# Nanobody mutations at a helical surface of a response regulator

The target is a response regulator receiver and SARP domain protein from Rhizorhabdus wittichii, and the sequence used may cover only one domain.

Target sequence: MSDAVIVVVDDDPRISATLLSALAETGLEARAFADGEGALDYLAGGSETPACIVTDINMPGMSGWEFAKRARLLLPRLGVVYISSECMDDWRLKAVADSHFLPKPFVRDQLLRAIAALI

Starting nanobody (VHH) sequence: QVQLQESGGGLVQAGGSLRLSCAGSGRTSSIIAAAWFRQAPGKEREFVSSIRWKNGETVYRDSVKGRFTIARDNAANAVYLQMNSLKPEDTAVYYCAALGSSDYGIYWGQGTQVTVSS

The site comprises two helical stretches of the target, Glu37 to Gly45 and Lys69 to Leu74, and loop residues including Met62, Pro76 and Arg77. Numbering is sequential along each chain and follows no antibody scheme. All structures and binding changes come from computational prediction, not laboratory measurement.

Each candidate mutates the baseline, the best nanobody so far, and is compared with it.

## CDR3 and CDR2 around the two helices

Gly105Gln, in CDR3, leaves predicted binding about the same. Glycine only grazes target Arg70, whereas glutamine hydrogen-bonds to it, but nanobody Ile106 loses its packing against target Lys69. The changes may offset each other, and the baseline stands.

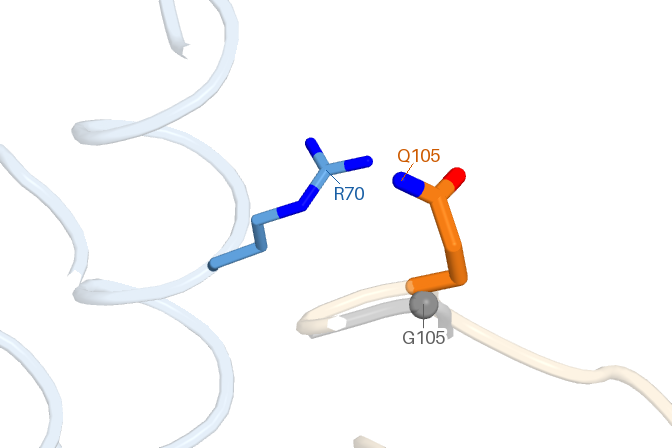
Gly105Gln beside target Arg70, with the old side chain in gray, the new one in orange and target residues in blue. Throughout, dashed lines are the polar contacts of just the one model drawn; the discussion ignores those that don't recur across predictions.

Leu99Glu, also in CDR3, gives a far poorer predicted binder. Leucine lies against target Arg70 and Leu74, and with glutamate the complex cannot be modelled reliably. Although a carboxylate could pair with arginine, burying it beside Leu74 is probably too costly.

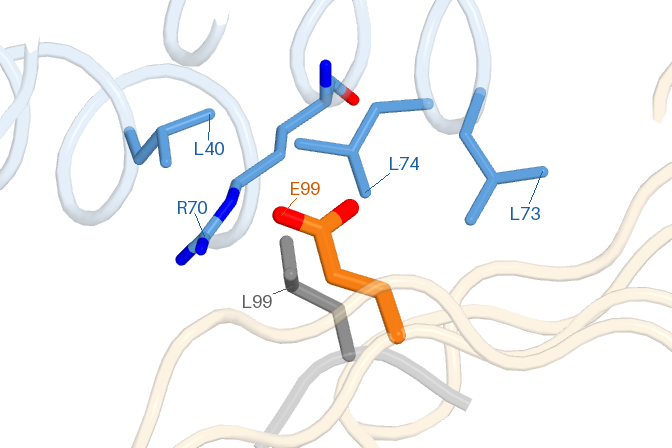
Leu99Glu with target Leu40, Arg70, Leu73 and Leu74.

The CDR2 pair Arg52Lys and Glu57Ala is level with the baseline by the score and is not kept. Like arginine, lysine hydrogen-bonds to the backbone of target Leu43 and Gly46 and rests on Ala44. Alanine gives up only faint contacts with target Gly46 and Thr49, while nanobody Lys65 comes near the like-charged target Arg77.

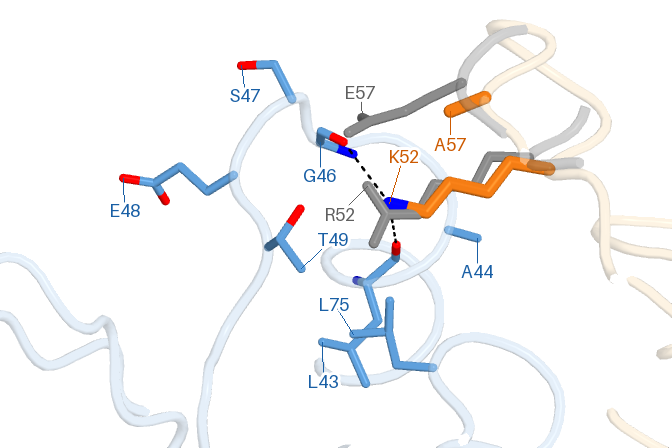
Arg52Lys and Glu57Ala with target Leu43, Ala44, Gly46 and Thr49.

With Glu57Gly and Leu99Phe, the modelled interface deteriorates sharply. No dependable binding arrangement emerges. Phenylalanine may be too bulky for the space leucine fills against target Arg70 and Leu74, but glycine could also loosen CDR2, and the effects cannot be separated.

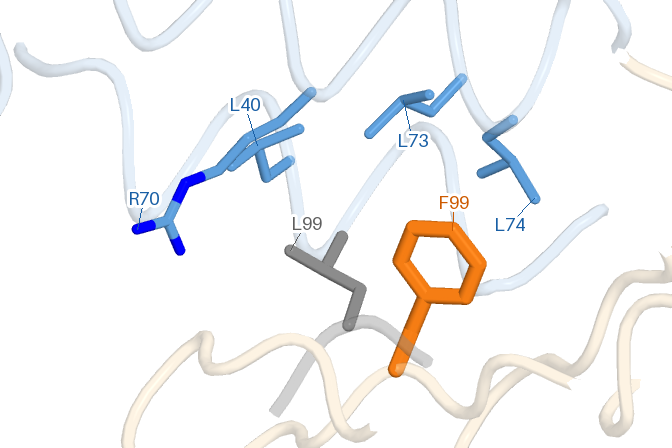
Leu99Phe with target Leu40, Arg70, Leu73 and Leu74.

## Contacts near target Leu74 and Ala44

Ala33Pro in CDR1, combined with Ser50Asn in CDR2, is predicted to bind much more weakly. In the baseline, alanine touches target Leu74 and serine hydrogen-bonds to that residue's backbone. The candidate's placement is uncertain. Proline may distort the nanobody backbone, or the longer asparagine may crowd the contact.

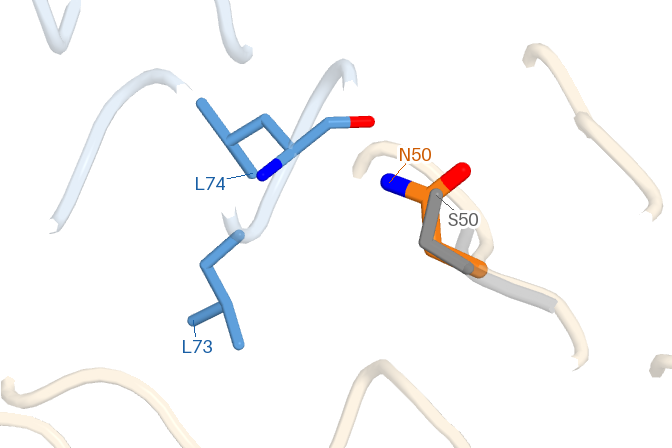
Ser50Asn near target Leu73 and Leu74, with the candidate laid onto the baseline pose.

Arg52Lys alone makes no appreciable difference to the score. Lysine keeps the backbone hydrogen bond to target Leu43 and the contact with Ala44, though the bond to Gly46 disappears, as does the packing of nanobody Phe37 on target Leu73. Either long, basic donor seems adequate here, and the baseline retains arginine.

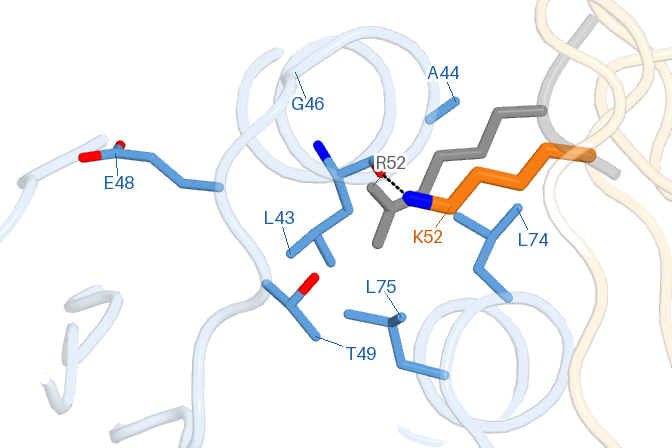
Arg52Lys with target Leu43, Ala44, Gly46 and their neighbors.

## The CDR3 face and its surroundings

The CDR3 combination Tyr104His and Ile106Gln is far inferior by the score. Tyrosine lies across target Glu37, Leu40, Asp41 and Met62, hydrogen-bonds to Asp41, and bonds through its backbone to Arg70. Isoleucine covers target Lys69 and Arg70. Both replacements are more polar, which may explain why no convincing complex forms.

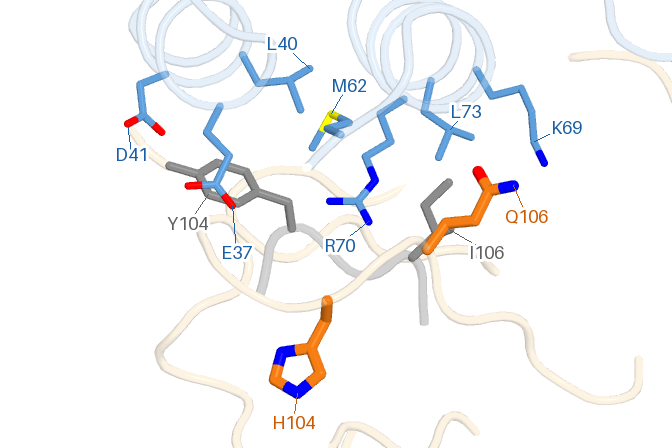
Tyr104His and Ile106Gln with target Glu37, Leu40, Asp41, Met62, Lys69 and Arg70.

Ala33Tyr yields a much poorer predicted binder. Its position on the target is unresolved. A large aromatic ring probably cannot fit where alanine's methyl group meets target Leu74.

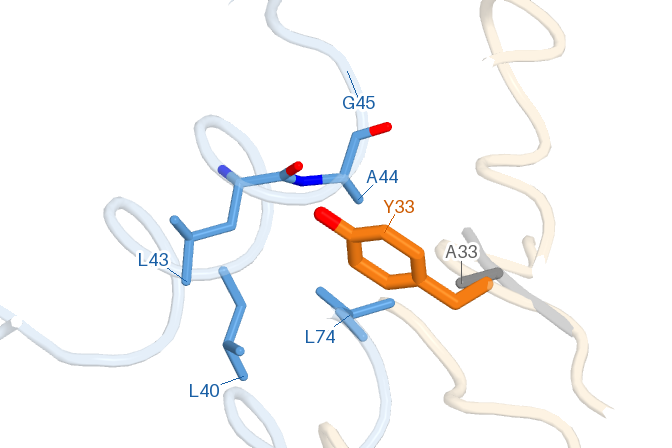
Ala33Tyr near target Leu40, Leu43, Ala44 and Leu74, with the candidate superimposed on the baseline pose.

Pairing Arg52Lys with Ile106Thr makes the modelled interface deteriorate severely. The candidate has no reliable pose. Since Arg52Lys is neutral alone, threonine is the likelier cause: it offers less nonpolar surface to the hydrocarbon stems of target Lys69 and Arg70.

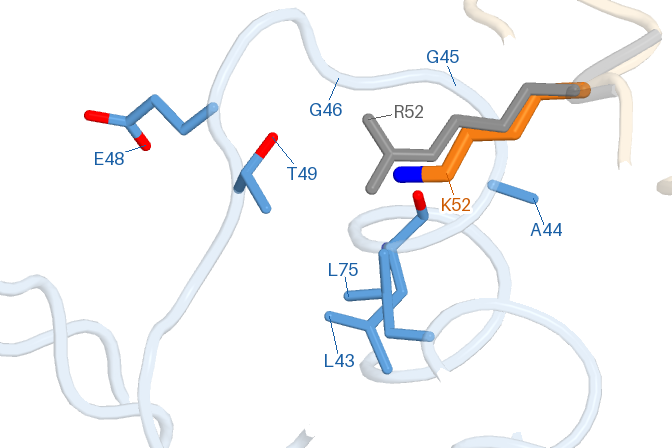
Arg52Lys near target Leu43, Ala44 and Gly46, with the candidate overlaid on the baseline pose.

Tyr104His by itself is predicted to bind far more weakly. This mutation alone is enough to leave the complex uncertain. Histidine's shorter, more polar ring presumably cannot both cover target Leu40 and Met62 and reach Asp41.

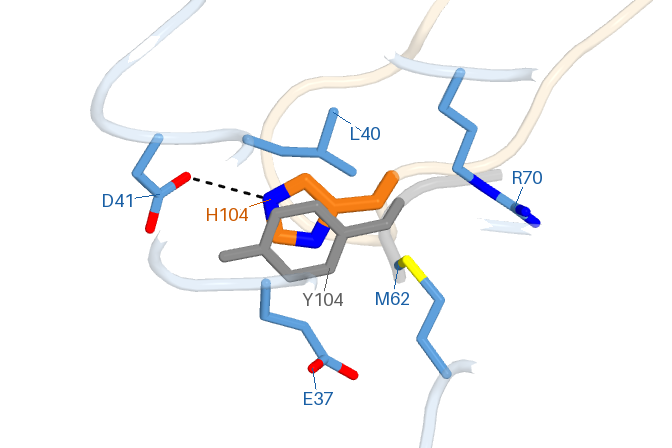
Tyr104His with target Glu37, Leu40, Asp41, Met62 and Arg70.

Tyr104Phe with Ile106Phe is markedly inferior by the score. Both side chains are hydrophobic, yet no trustworthy pose results. The first removes the hydroxyl available to target Asp41, and the second adds bulk beside target Lys69 and Arg70. Either could be responsible.

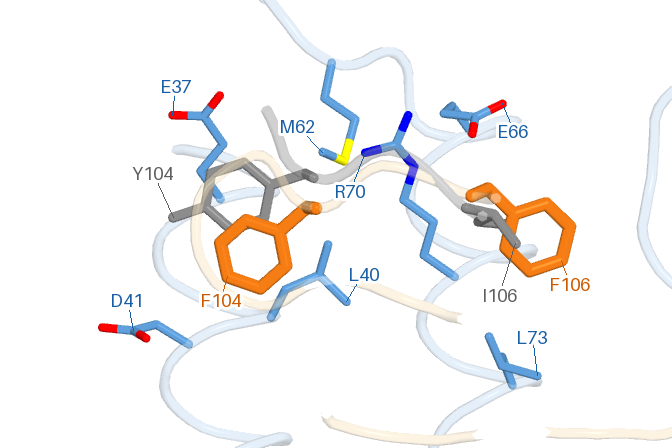
Tyr104Phe and Ile106Phe with target Glu37, Leu40, Asp41, Met62, Arg70 and Leu73.

## CDR1 and CDR3 between the helices

With Ile32Met, in CDR1, the modelled interface improves. Isoleucine contacts only target Ala44, while methionine also reaches Leu40, Asp41 and Leu74. Its longer, flexible chain appears to fill a largely nonpolar space between the helices. Elsewhere, nanobody Arg52 gains contact with target Leu74, Ile106 with target Leu73, and the Tyr60 backbone bonds to target Arg77. This candidate becomes the baseline.

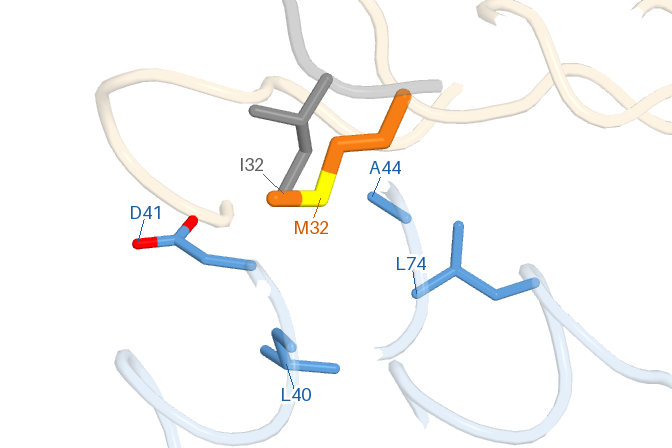
Ile32Met with target Leu40, Asp41, Ala44 and Leu74.

Tyr104Glu is a far poorer predicted binder than this baseline. Glutamate merely brushes target Arg70 and makes none of tyrosine's other contacts, plausibly because it lacks the ring and is repelled by target Glu37 and Asp41. Nanobody Met32 loses target Leu40 and Leu74, and Ala33 also loses Leu74. A new bond from the nanobody Ser102 backbone to target Arg70 does not compensate, and nanobody Lys65 approaches target Arg77.

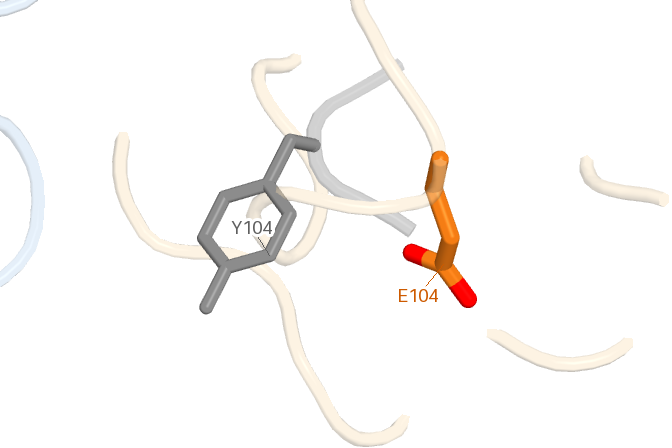
Tyr104Glu, with the baseline laid onto the new pose and no target residue close enough to be drawn.

Ala33Lys together with Leu99Val is predicted to bind much more weakly. Both original residues touch target Leu74, and the candidate cannot be placed with confidence. Lysine may put a charge against that nonpolar surface, while valine may be too short to span target Arg70 and Leu74.

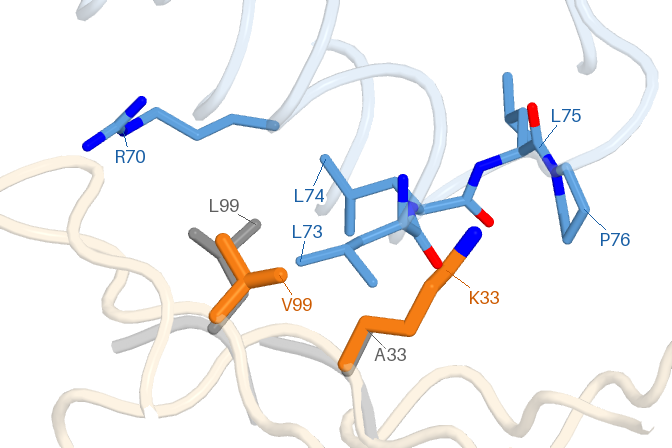
Ala33Lys and Leu99Val near target Arg70, Leu73 and Leu74, with the candidate laid onto the baseline pose.

Met32Arg with Glu57His is greatly inferior by the score. Arginine forms a salt bridge with target Asp41 and keeps Ala44, but loses methionine's packing on Leu40 and Leu74. Histidine, like glutamate, hardly touches target Thr49, and nanobody Arg52 gains contact with target Leu75. The lost hydrophobic packing probably outweighs the salt bridge, although neither mutation is tested alone.

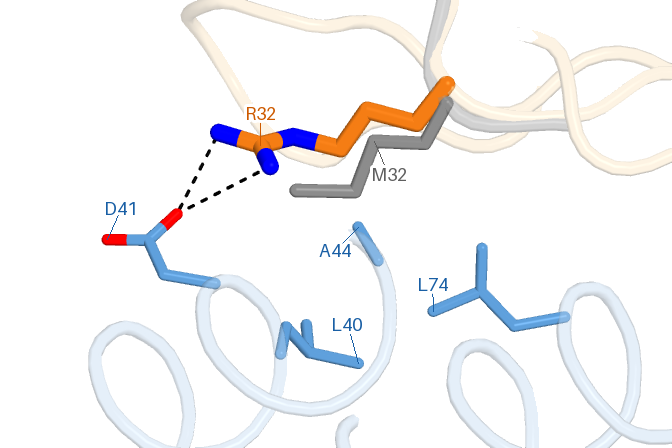
Met32Arg with target Leu40, Asp41, Ala44 and Leu74.

Ala33Val with Gly105Gln gives a better predicted binder. Valine extends alanine's contact with target Leu74 to Leu73, while glutamine only skims Arg70 and nanobody Arg52 loses its contact with target Leu74. Because Gly105Gln is neutral on the starting design, valine's snugger fit is the likelier source of the gain, though it is not isolated. Both mutations enter the baseline.

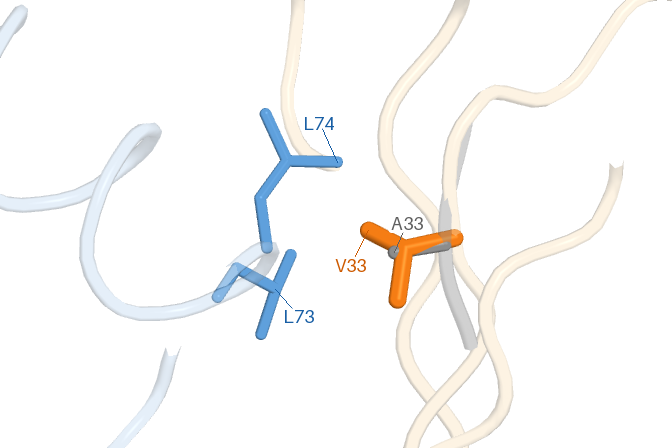
Ala33Val with target Leu73 and Leu74.

## The interface as a whole

The best design carries Ile32Met, Ala33Val and Gly105Gln. It is far superior to the starting nanobody by the score, and its interface is predicted with confidence.

Final sequence: QVQLQESGGGLVQAGGSLRLSCAGSGRTSSIMVAAWFRQAPGKEREFVSSIRWKNGETVYRDSVKGRFTIARDNAANAVYLQMNSLKPEDTAVYYCAALGSSDYQIYWGQGTQVTVSS

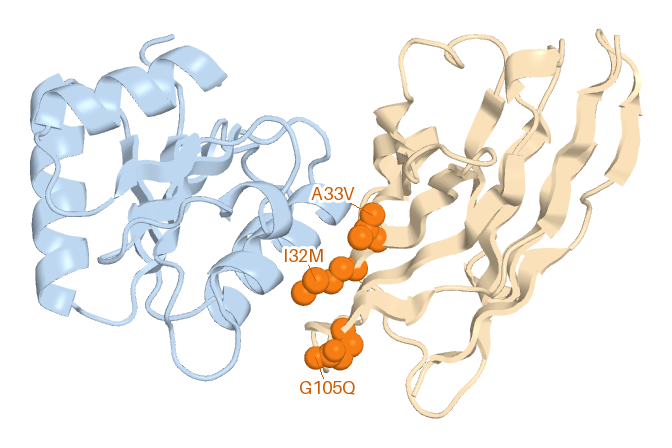
The final complex, with the target in pale blue, the nanobody in pale orange and the side chains that differ from the start as orange spheres.

The predictions favor closely fitted nonpolar side chains over target Leu40, Leu73 and Leu74: a long, flexible methionine at nanobody position 32, a compact valine at 33 and leucine at 99. They also favor tyrosine at 104, combining ring packing with a hydrogen bond to target Asp41, and isoleucine at 106 against target Lys69, Arg70 and Leu73.

Position 52 accepts arginine or lysine as a donor to the target backbone, and positions 57 and 105 make little contact. Nanobody Phe47 and Val59 cover target Pro76, Phe37 meets target Leu73, and Asp62 pairs with target Arg77, although no candidate tests these positions.

The predictions disfavor charge at nanobody positions 32, 33 and 99, aromatic bulk at 33 and 99, and replacement of Tyr104 or Ile106, with some of this evidence coming only from paired mutations. In these models, an added salt bridge or hydrogen bond does not make up for lost hydrophobic packing.